# Substitutions in a minibinder against Immunity protein 10

The target is Immunity protein 10 from Micromonosporaceae.

Target sequence: MNTPRLHADAIDVWETDDDLTLTLNTGGVTLMHIRARYDGWIDEVINSAGVAGPGPSSWTLIGRELSLELGAKSAAVLGLPQDCLVRLDVDDEAISRVRAALLEILHSACYLVDTPEGRLRS

Starting binder sequence: LNTDGFSRRQLKAVEHAEIASVAGLLIIKANFEADIARRERLIAQNAGDESVVAFLKSERKNIQDLLAFTLEQIPIAEAREAANQ

Predicted starting complex, target first:
């Protein structure tokens, strides 16, 4: 039991000329951001305190369960577990938006993702 | 630069490199080098899983092509900055 599952009840996807960001919220406050910076080739996770760490080496999105495999240094900086699990308590349209965003943001990481057409693996 | 098979993010990286300052290009270069090194570690760690290794090698090639393109942009950016003086 000792790795608590995080929960998100809302998501937002934001794009500017310089980045694409998925924001996960819980109870009206930021749980984390997952960001690709276009201008520097950088993947980041930003915690609720606004501290950025390197993005995951791999991720999965299966149903409503998002998992992020963080490196030890990133997990320590962010105060998150290395096997970071997030339950996405959002509707199917939001899951589709999360899937599309993460495929773009974390395309360079290894992943396993459910789609309506089957599993997408890299 | 052959961009066949590039992701949208990789295509965006081409666009940003074409307009970046010299300082920006040096940062981009370092981040591509770090990505390549990370992929080499992951290839070694996943030896024996041929589909994962094939994906990592394909992505490493795309990032190596982006790095070479970034290096080509440095003298172009130097000339652009000199012209703005």
């Amino acid at each position: 039991m000792n790795t608590p599952r995080l929960h998100a009840d809302a998501i937002d996807v934001w794009e500017t000329d310089d980045d694409l960001t998925l924001t996960l919220n819980t109870g009206g406050v930021t749980l984390m951001h997952i960001r690709a910076r276009y201008d520097g080739w950088i993947d980041e996770v930003i915690n609720s305190a606004g501290v950025a760490g390197p993005g995951p080496s791999s991720w999965t999105l299966i149903g409503r369960e998002l998992s992020l495999e963080l490196g030890a240094k990133s997990a320590a900086v962010l105060g998150l577990p290395q096997d970071c699990l997030v339950r996405l308590d959002v509707d199917d349209e939001a899951i589709s938006r999360v899937r599309a965003a993460l495929l773009e943001i974390l395309h360079s990481a290894c992943y396993l993702v459910d789609t309506p057409e089957g599993r997408l693996r890299s | 630069l052959n961009t066949d098979g590039f992701s949208r993010r990789q295509l965006k990286a081409v666009e940003h490199a074409e307009i970046a300052s010299v300082a920006g290009l040096l940062i981009i270069k370092a981040n591509f080098e770090a990505d390549i090194a990370r992929r080499e570690r992951l290839i070694a760690q996943n030896a024996g899983d041929e589909s994962v290794v094939a994906f990592l090698k394909s992505e490493r090639k795309n990032i190596q092509d982006l790095l070479a393109f970034t290096l080509e942009q440095i003298p172009i950016a130097e000339a652009r900055e000199a012209a703005n003086q």

All structures here are computed rather than measured, so every effect on binding is a prediction.

## Trial 1: D35->T

Binder D35, on helix 2, hydrogen-bonds to target W41 and rests against it. The predicted outcome of D35->T for target engagement is a loss. The variant cannot be placed reliably, leaving the cause unclear, and the start remains the parent sequence.

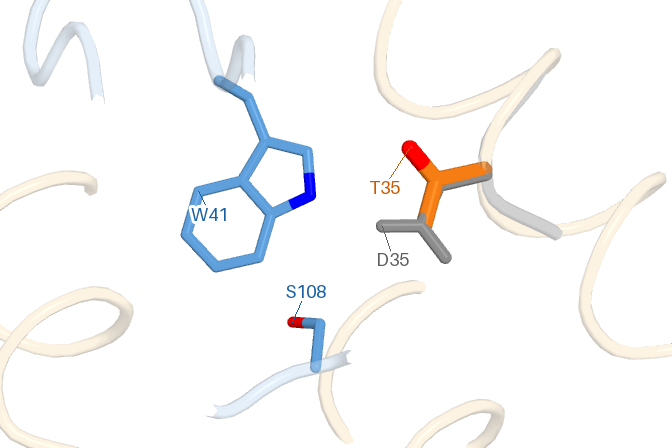
D35->T overlaid on the earlier pose near target W41 and S108, with the old side chain gray, the new one orange and target residues blue. These views use one predicted model apiece and draw its polar contacts as dashes; the text goes by what most predictions agree on, which may be fewer bonds.

## Trial 2: R38->Q and I63->V

Binder R38 (helix 2) hydrogen-bonds to the backbone of target S57, while I63 (helix 3) lies against target W41. In this variant, modelled binding is about as strong as in the parent sequence, which is retained. Both new residues only graze those partners, suggesting that the original contacts contribute little.

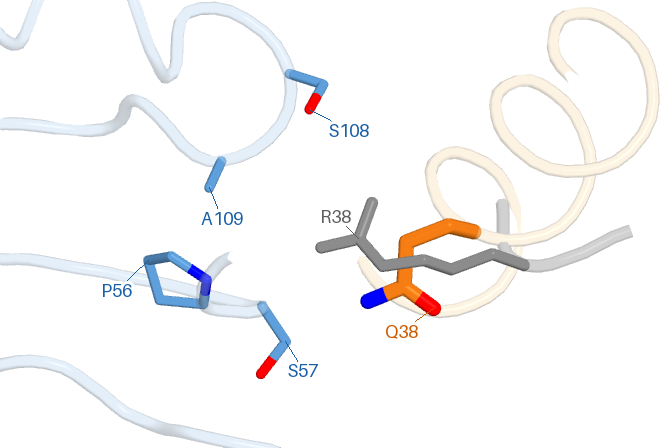
R38->Q near target P56, S57, S108 and A109.

## Trial 3: R38->M and I63->V

The same binder residues, touching target S57 and W41, change again. Upon these substitutions, the complex is predicted to form about as readily, so neither is kept. Binder M38 settles against target S108, while binder R39 loses its hydrogen bond there, possibly an even trade.

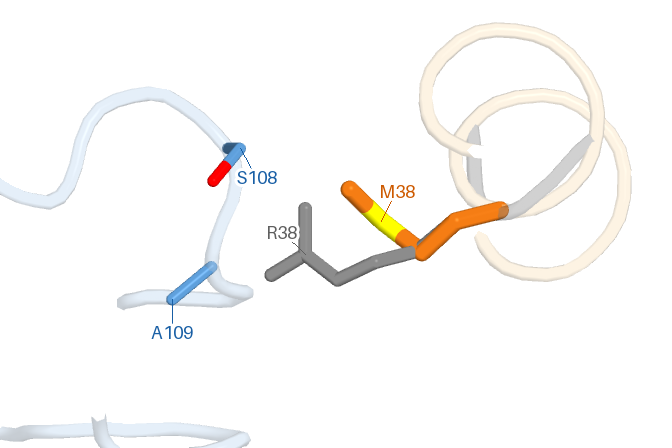
R38->M near target S108 and A109, with the old binder overlaid on the new pose.

## Trial 4: R8->E and K12->Y

On binder helix 1, R8 forms a salt bridge with target E15 and touches target E104, while K12 leans on target Y38. The computed outcome for engagement is a large loss. No dependable pose emerges. Glutamate may be repelled by the acidic neighbours, but the tyrosine could also be responsible.

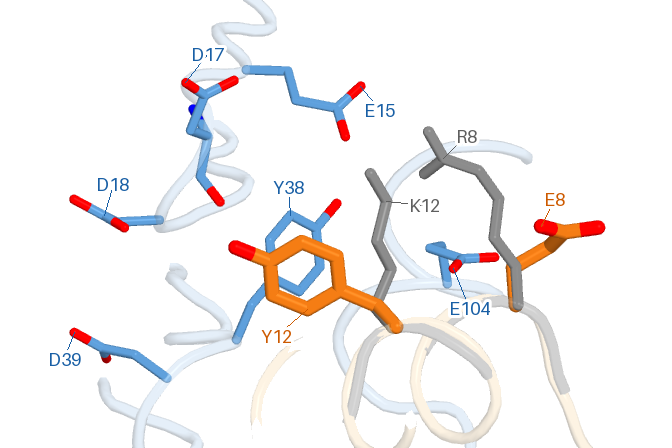
R8->E and K12->Y overlaid on the earlier pose near target E15, Y38 and E104.

## Trial 5: N31->F and F55->N

Binder N31 (helix 2) hydrogen-bonds to the backbone of target G40, and F55 (helix 3) contacts target S122. In this variant, predicted binding is weaker than in the parent sequence. Its placement is uncertain. A phenylalanine side chain cannot supply that hydrogen bond, though either substitution could explain the decline.

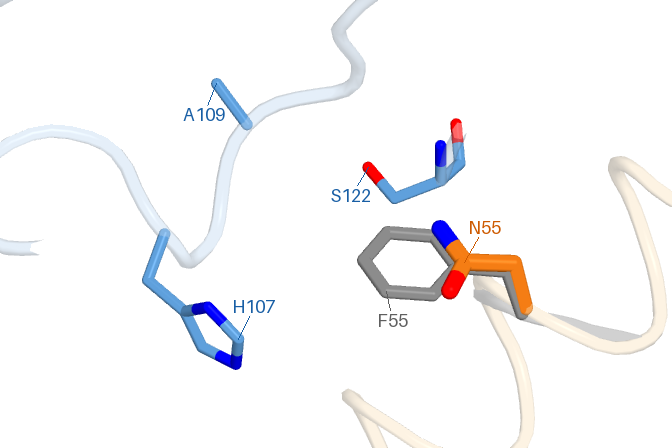
F55->N overlaid on the earlier pose near target H107, A109 and S122.

## Trial 6: R8->D and V14->L

Binder R8 pairs with target E15, whereas V14, also on helix 1, has no consistent target contact. Upon these substitutions, the complex is expected to form far less readily. There is no trustworthy pose, but a second setback with an acid at position 8 fits charge repulsion.

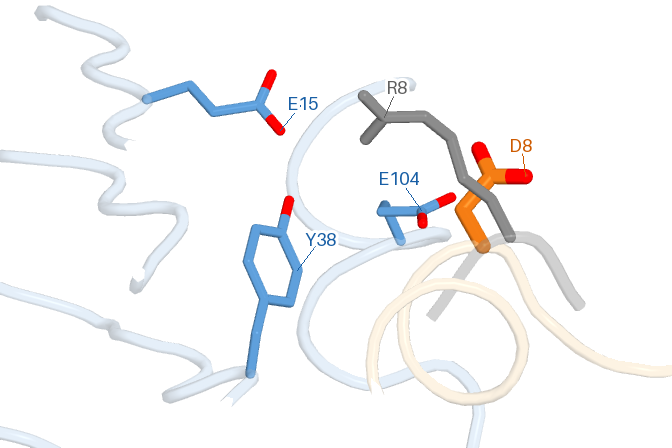
R8->D overlaid on the earlier pose near target E15, Y38 and E104.

## Trial 7: K12->W and E59->T

Binder K12 rests on target Y38, and E59 (helix 3) just brushes target H107. The predicted outcome for engagement is a large loss. The new contacts are unresolved. Tryptophan may crowd position 12, although its effect is not isolated.

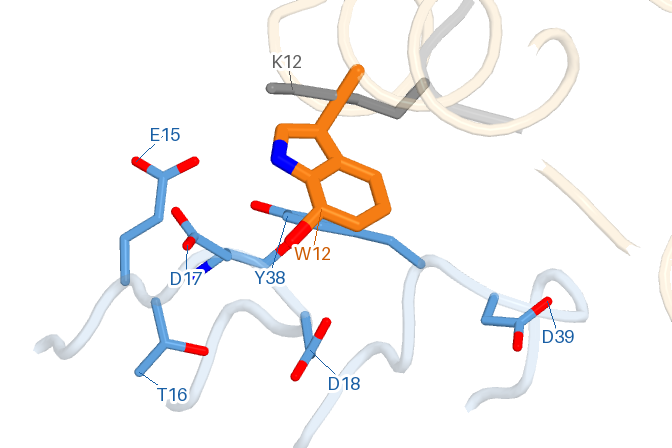
K12->W near target D17, D18, Y38 and D39.

## Trial 8: V52->H and I63->F

On binder helix 3, V52 scarcely reaches target R121, and I63 contacts target W41. In this variant, modelled binding is far stronger, and it becomes the parent sequence.

Binder H52 lies against target R121 and S122, hydrogen-bonding to the former and to the latter's backbone. Binder F63 spans target W41 and H107. Elsewhere, binder S7 and Q10 gain contact with target H107, and binder N31 bonds to the backbone of target W41. Polar anchoring at the target's chain end and broader aromatic packing may both help, but their shares cannot be separated.

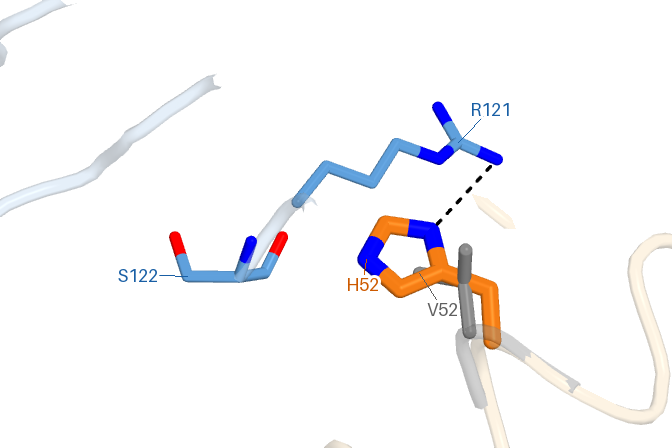
V52->H near target R121 and S122, with the old binder overlaid on the new pose.

## Trial 9: R8->L and K12->A

Binder R8 pairs with target E15 and now bonds to the backbone of target E104, while K12 still touches target Y38. Upon these substitutions, the complex is predicted to form far less readily. No reliable pose results, but leucine cannot replace arginine's salt bridge and alanine offers little packing surface, so either may matter.

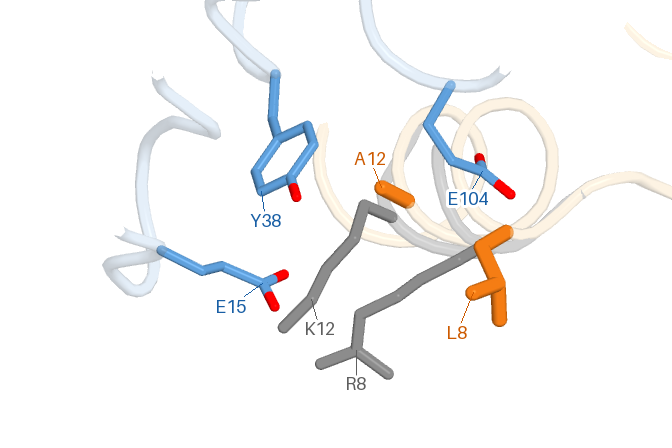
R8->L and K12->A overlaid on the earlier pose near target E15, Y38 and E104.

## Trial 10: Q10->A and H52->L

Binder Q10 (helix 1) sits against target W41 and H107, and H52 hydrogen-bonds to target R121 and S122. The computed outcome for engagement is a large loss. Alanine reaches only W41, while leucine keeps the packing without the hydrogen bonds. Both losses plausibly contribute.

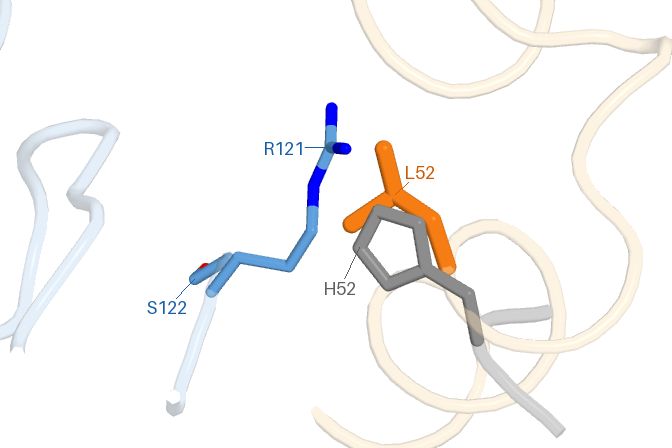
H52->L near target R121 and S122.

## Trial 11: R8->H and R38->K

Binder R8 forms its salt bridge with target E15, while R38 now bonds to the backbone of target S108 and touches target A109. In this variant, predicted binding is stronger, and both substitutions join the parent sequence.

Binder H8 hydrogen-bonds to and rests against target E15, and binder K38 preserves the backbone bond. Position 8 apparently can do without a salt bridge when a polar link remains, though the contacts do not clearly explain the gain.

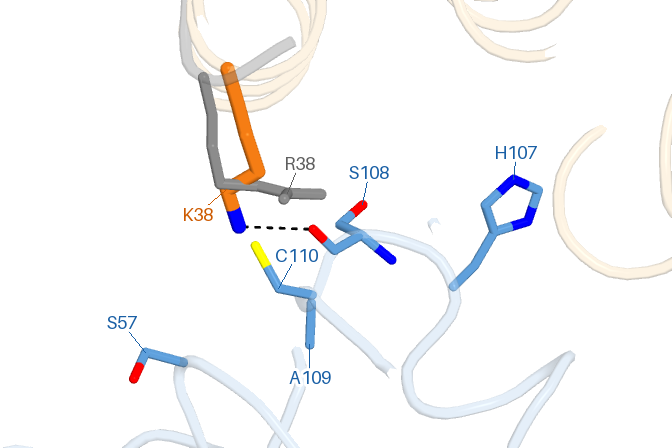
R38->K near target S57, S108, A109 and C110.

## Trial 12: Q10->A and H52->L

In the updated parent sequence, Q10 still touches target W41 and H107, and H52 touches target R121 and S122, bonding to the latter's backbone. Upon these substitutions, the complex is expected to form far less readily. Alanine again loses H107, leucine only skims R121, and binder D49 loses its salt bridge to that arginine. The repeat suggests that at least one original residue matters in both backgrounds.

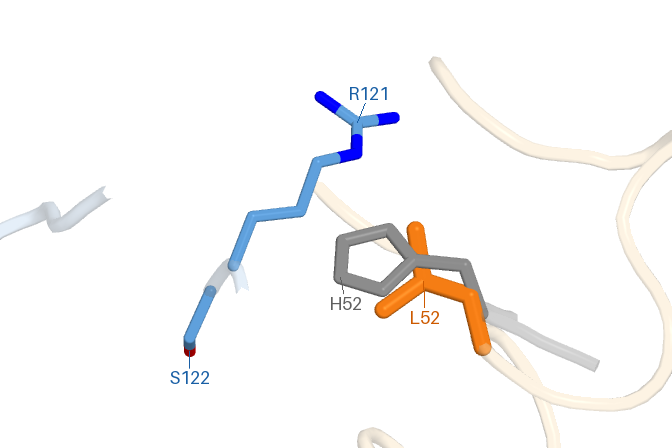
H52->L beside target R121 and S122.

## Trial 13: Q10->Y and H52->Q

Binder Q10 again starts against target W41 and H107, and H52 against target R121 and S122. The predicted outcome for engagement is a large loss. Tyrosine gains a hydrogen bond to target H107 as binder S7 loses its own. Binder Q52 bonds to the backbone of target R121 but leaves S122. Either rearrangement could be costly.

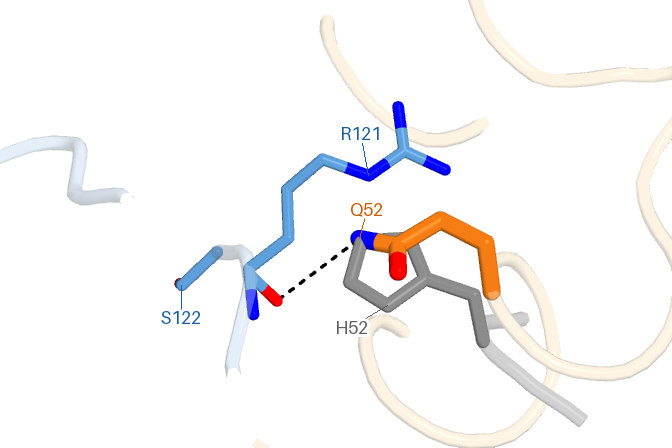
H52->Q near target R121 and S122.

## Trial 14: Q10->Y

Binder Q10, lying against target W41 and H107, now changes alone. In this variant, modelled binding is far weaker than in the parent sequence, so tyrosine suffices for a large loss. It keeps both partners and again bonds to H107 while binder S7 lets go. The bulky ring may disturb the local fit, which an added hydrogen bond need not repay.

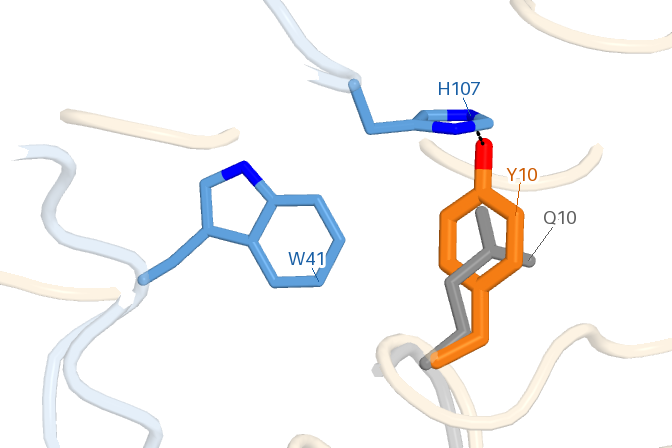
Q10->Y near target W41 and H107.

## Trial 15: I28->F

Binder I28, on helix 2, touches target G40. Upon I28->F, the complex is predicted to form more readily, and the substitution enters the parent sequence. Phenylalanine covers target D39, G40 and W41, while binder I27 gains contact with target I42. A broad, flat ring probably suits this loop, where glycine leaves the backbone accessible.

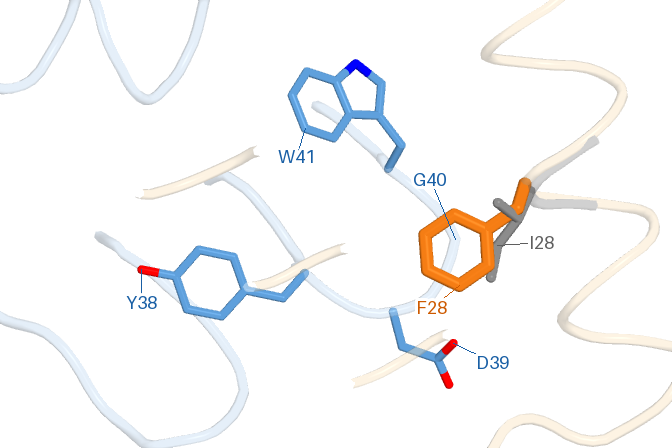
I28->F near target Y38, D39, G40 and W41.

## Trial 16: F32->K

Binder F32, on helix 2, rests against target W41. The computed outcome of F32->K for engagement is a loss. Lysine still touches the tryptophan, but binder N31 and F63 no longer pack against it. The aromatic ring may organize this cluster better than a flexible, charged chain.

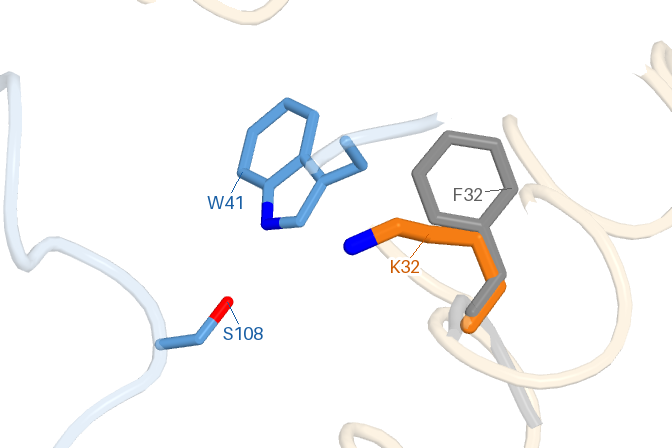
F32->K near target W41 and S108.

## Trial 17: D35->I

Binder D35 now touches and hydrogen-bonds to target S108. In the D35->I variant, predicted binding is about as strong as in the parent sequence, which stays unchanged. Isoleucine contacts target W41 and S108, perhaps offsetting the lost bond with nonpolar packing that the smaller threonine, tried in an earlier background, could not provide.

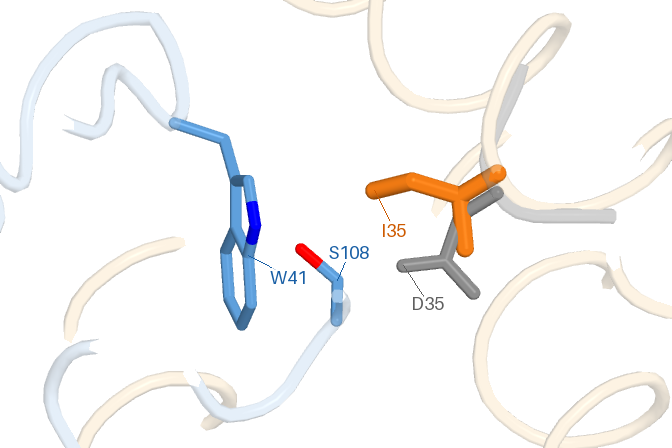
D35->I near target W41 and S108.

## What the target wants from a binder

The best design comes from trial 15 and carries R8->H, I28->F, R38->K, V52->H and I63->F. Its interface is modelled with confidence, and its predicted binding is far better than the start's.

Final binder sequence: LNTDGFSHRQLKAVEHAEIASVAGLLIFKANFEADIAKRERLIAQNAGDESHVAFLKSERKNFQDLLAFTLEQIPIAEAREAANQ

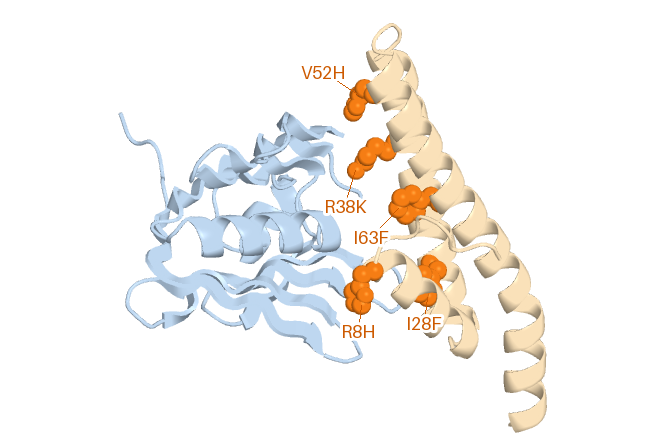
The final complex, with the target pale blue, the binder pale orange and side chains that differ from the start as orange spheres.

The predictions favor aromatic binder residues around target W41: F28 and F32, each supported by a single substitution, and F63, introduced together with H52. They also favor polar partners nearby, with binder Q10 beside target H107, H52 at target R121 and S122, and a hydrogen-bond donor at position 8 facing target E15. Binder N31 bonds to the target backbone, and K12 meets target Y38. Binder R9 and H16 also make extensive contacts, but their importance is untested.

Binder position 38 appears tolerant, and position 35 accepts aspartate or isoleucine. The predictions disfavor tyrosine at 10, lysine at 32 and threonine at 35. On the weaker evidence of paired substitutions, they also argue against acids or leucine at 8, aromatics or alanine at 12, and leucine at 52.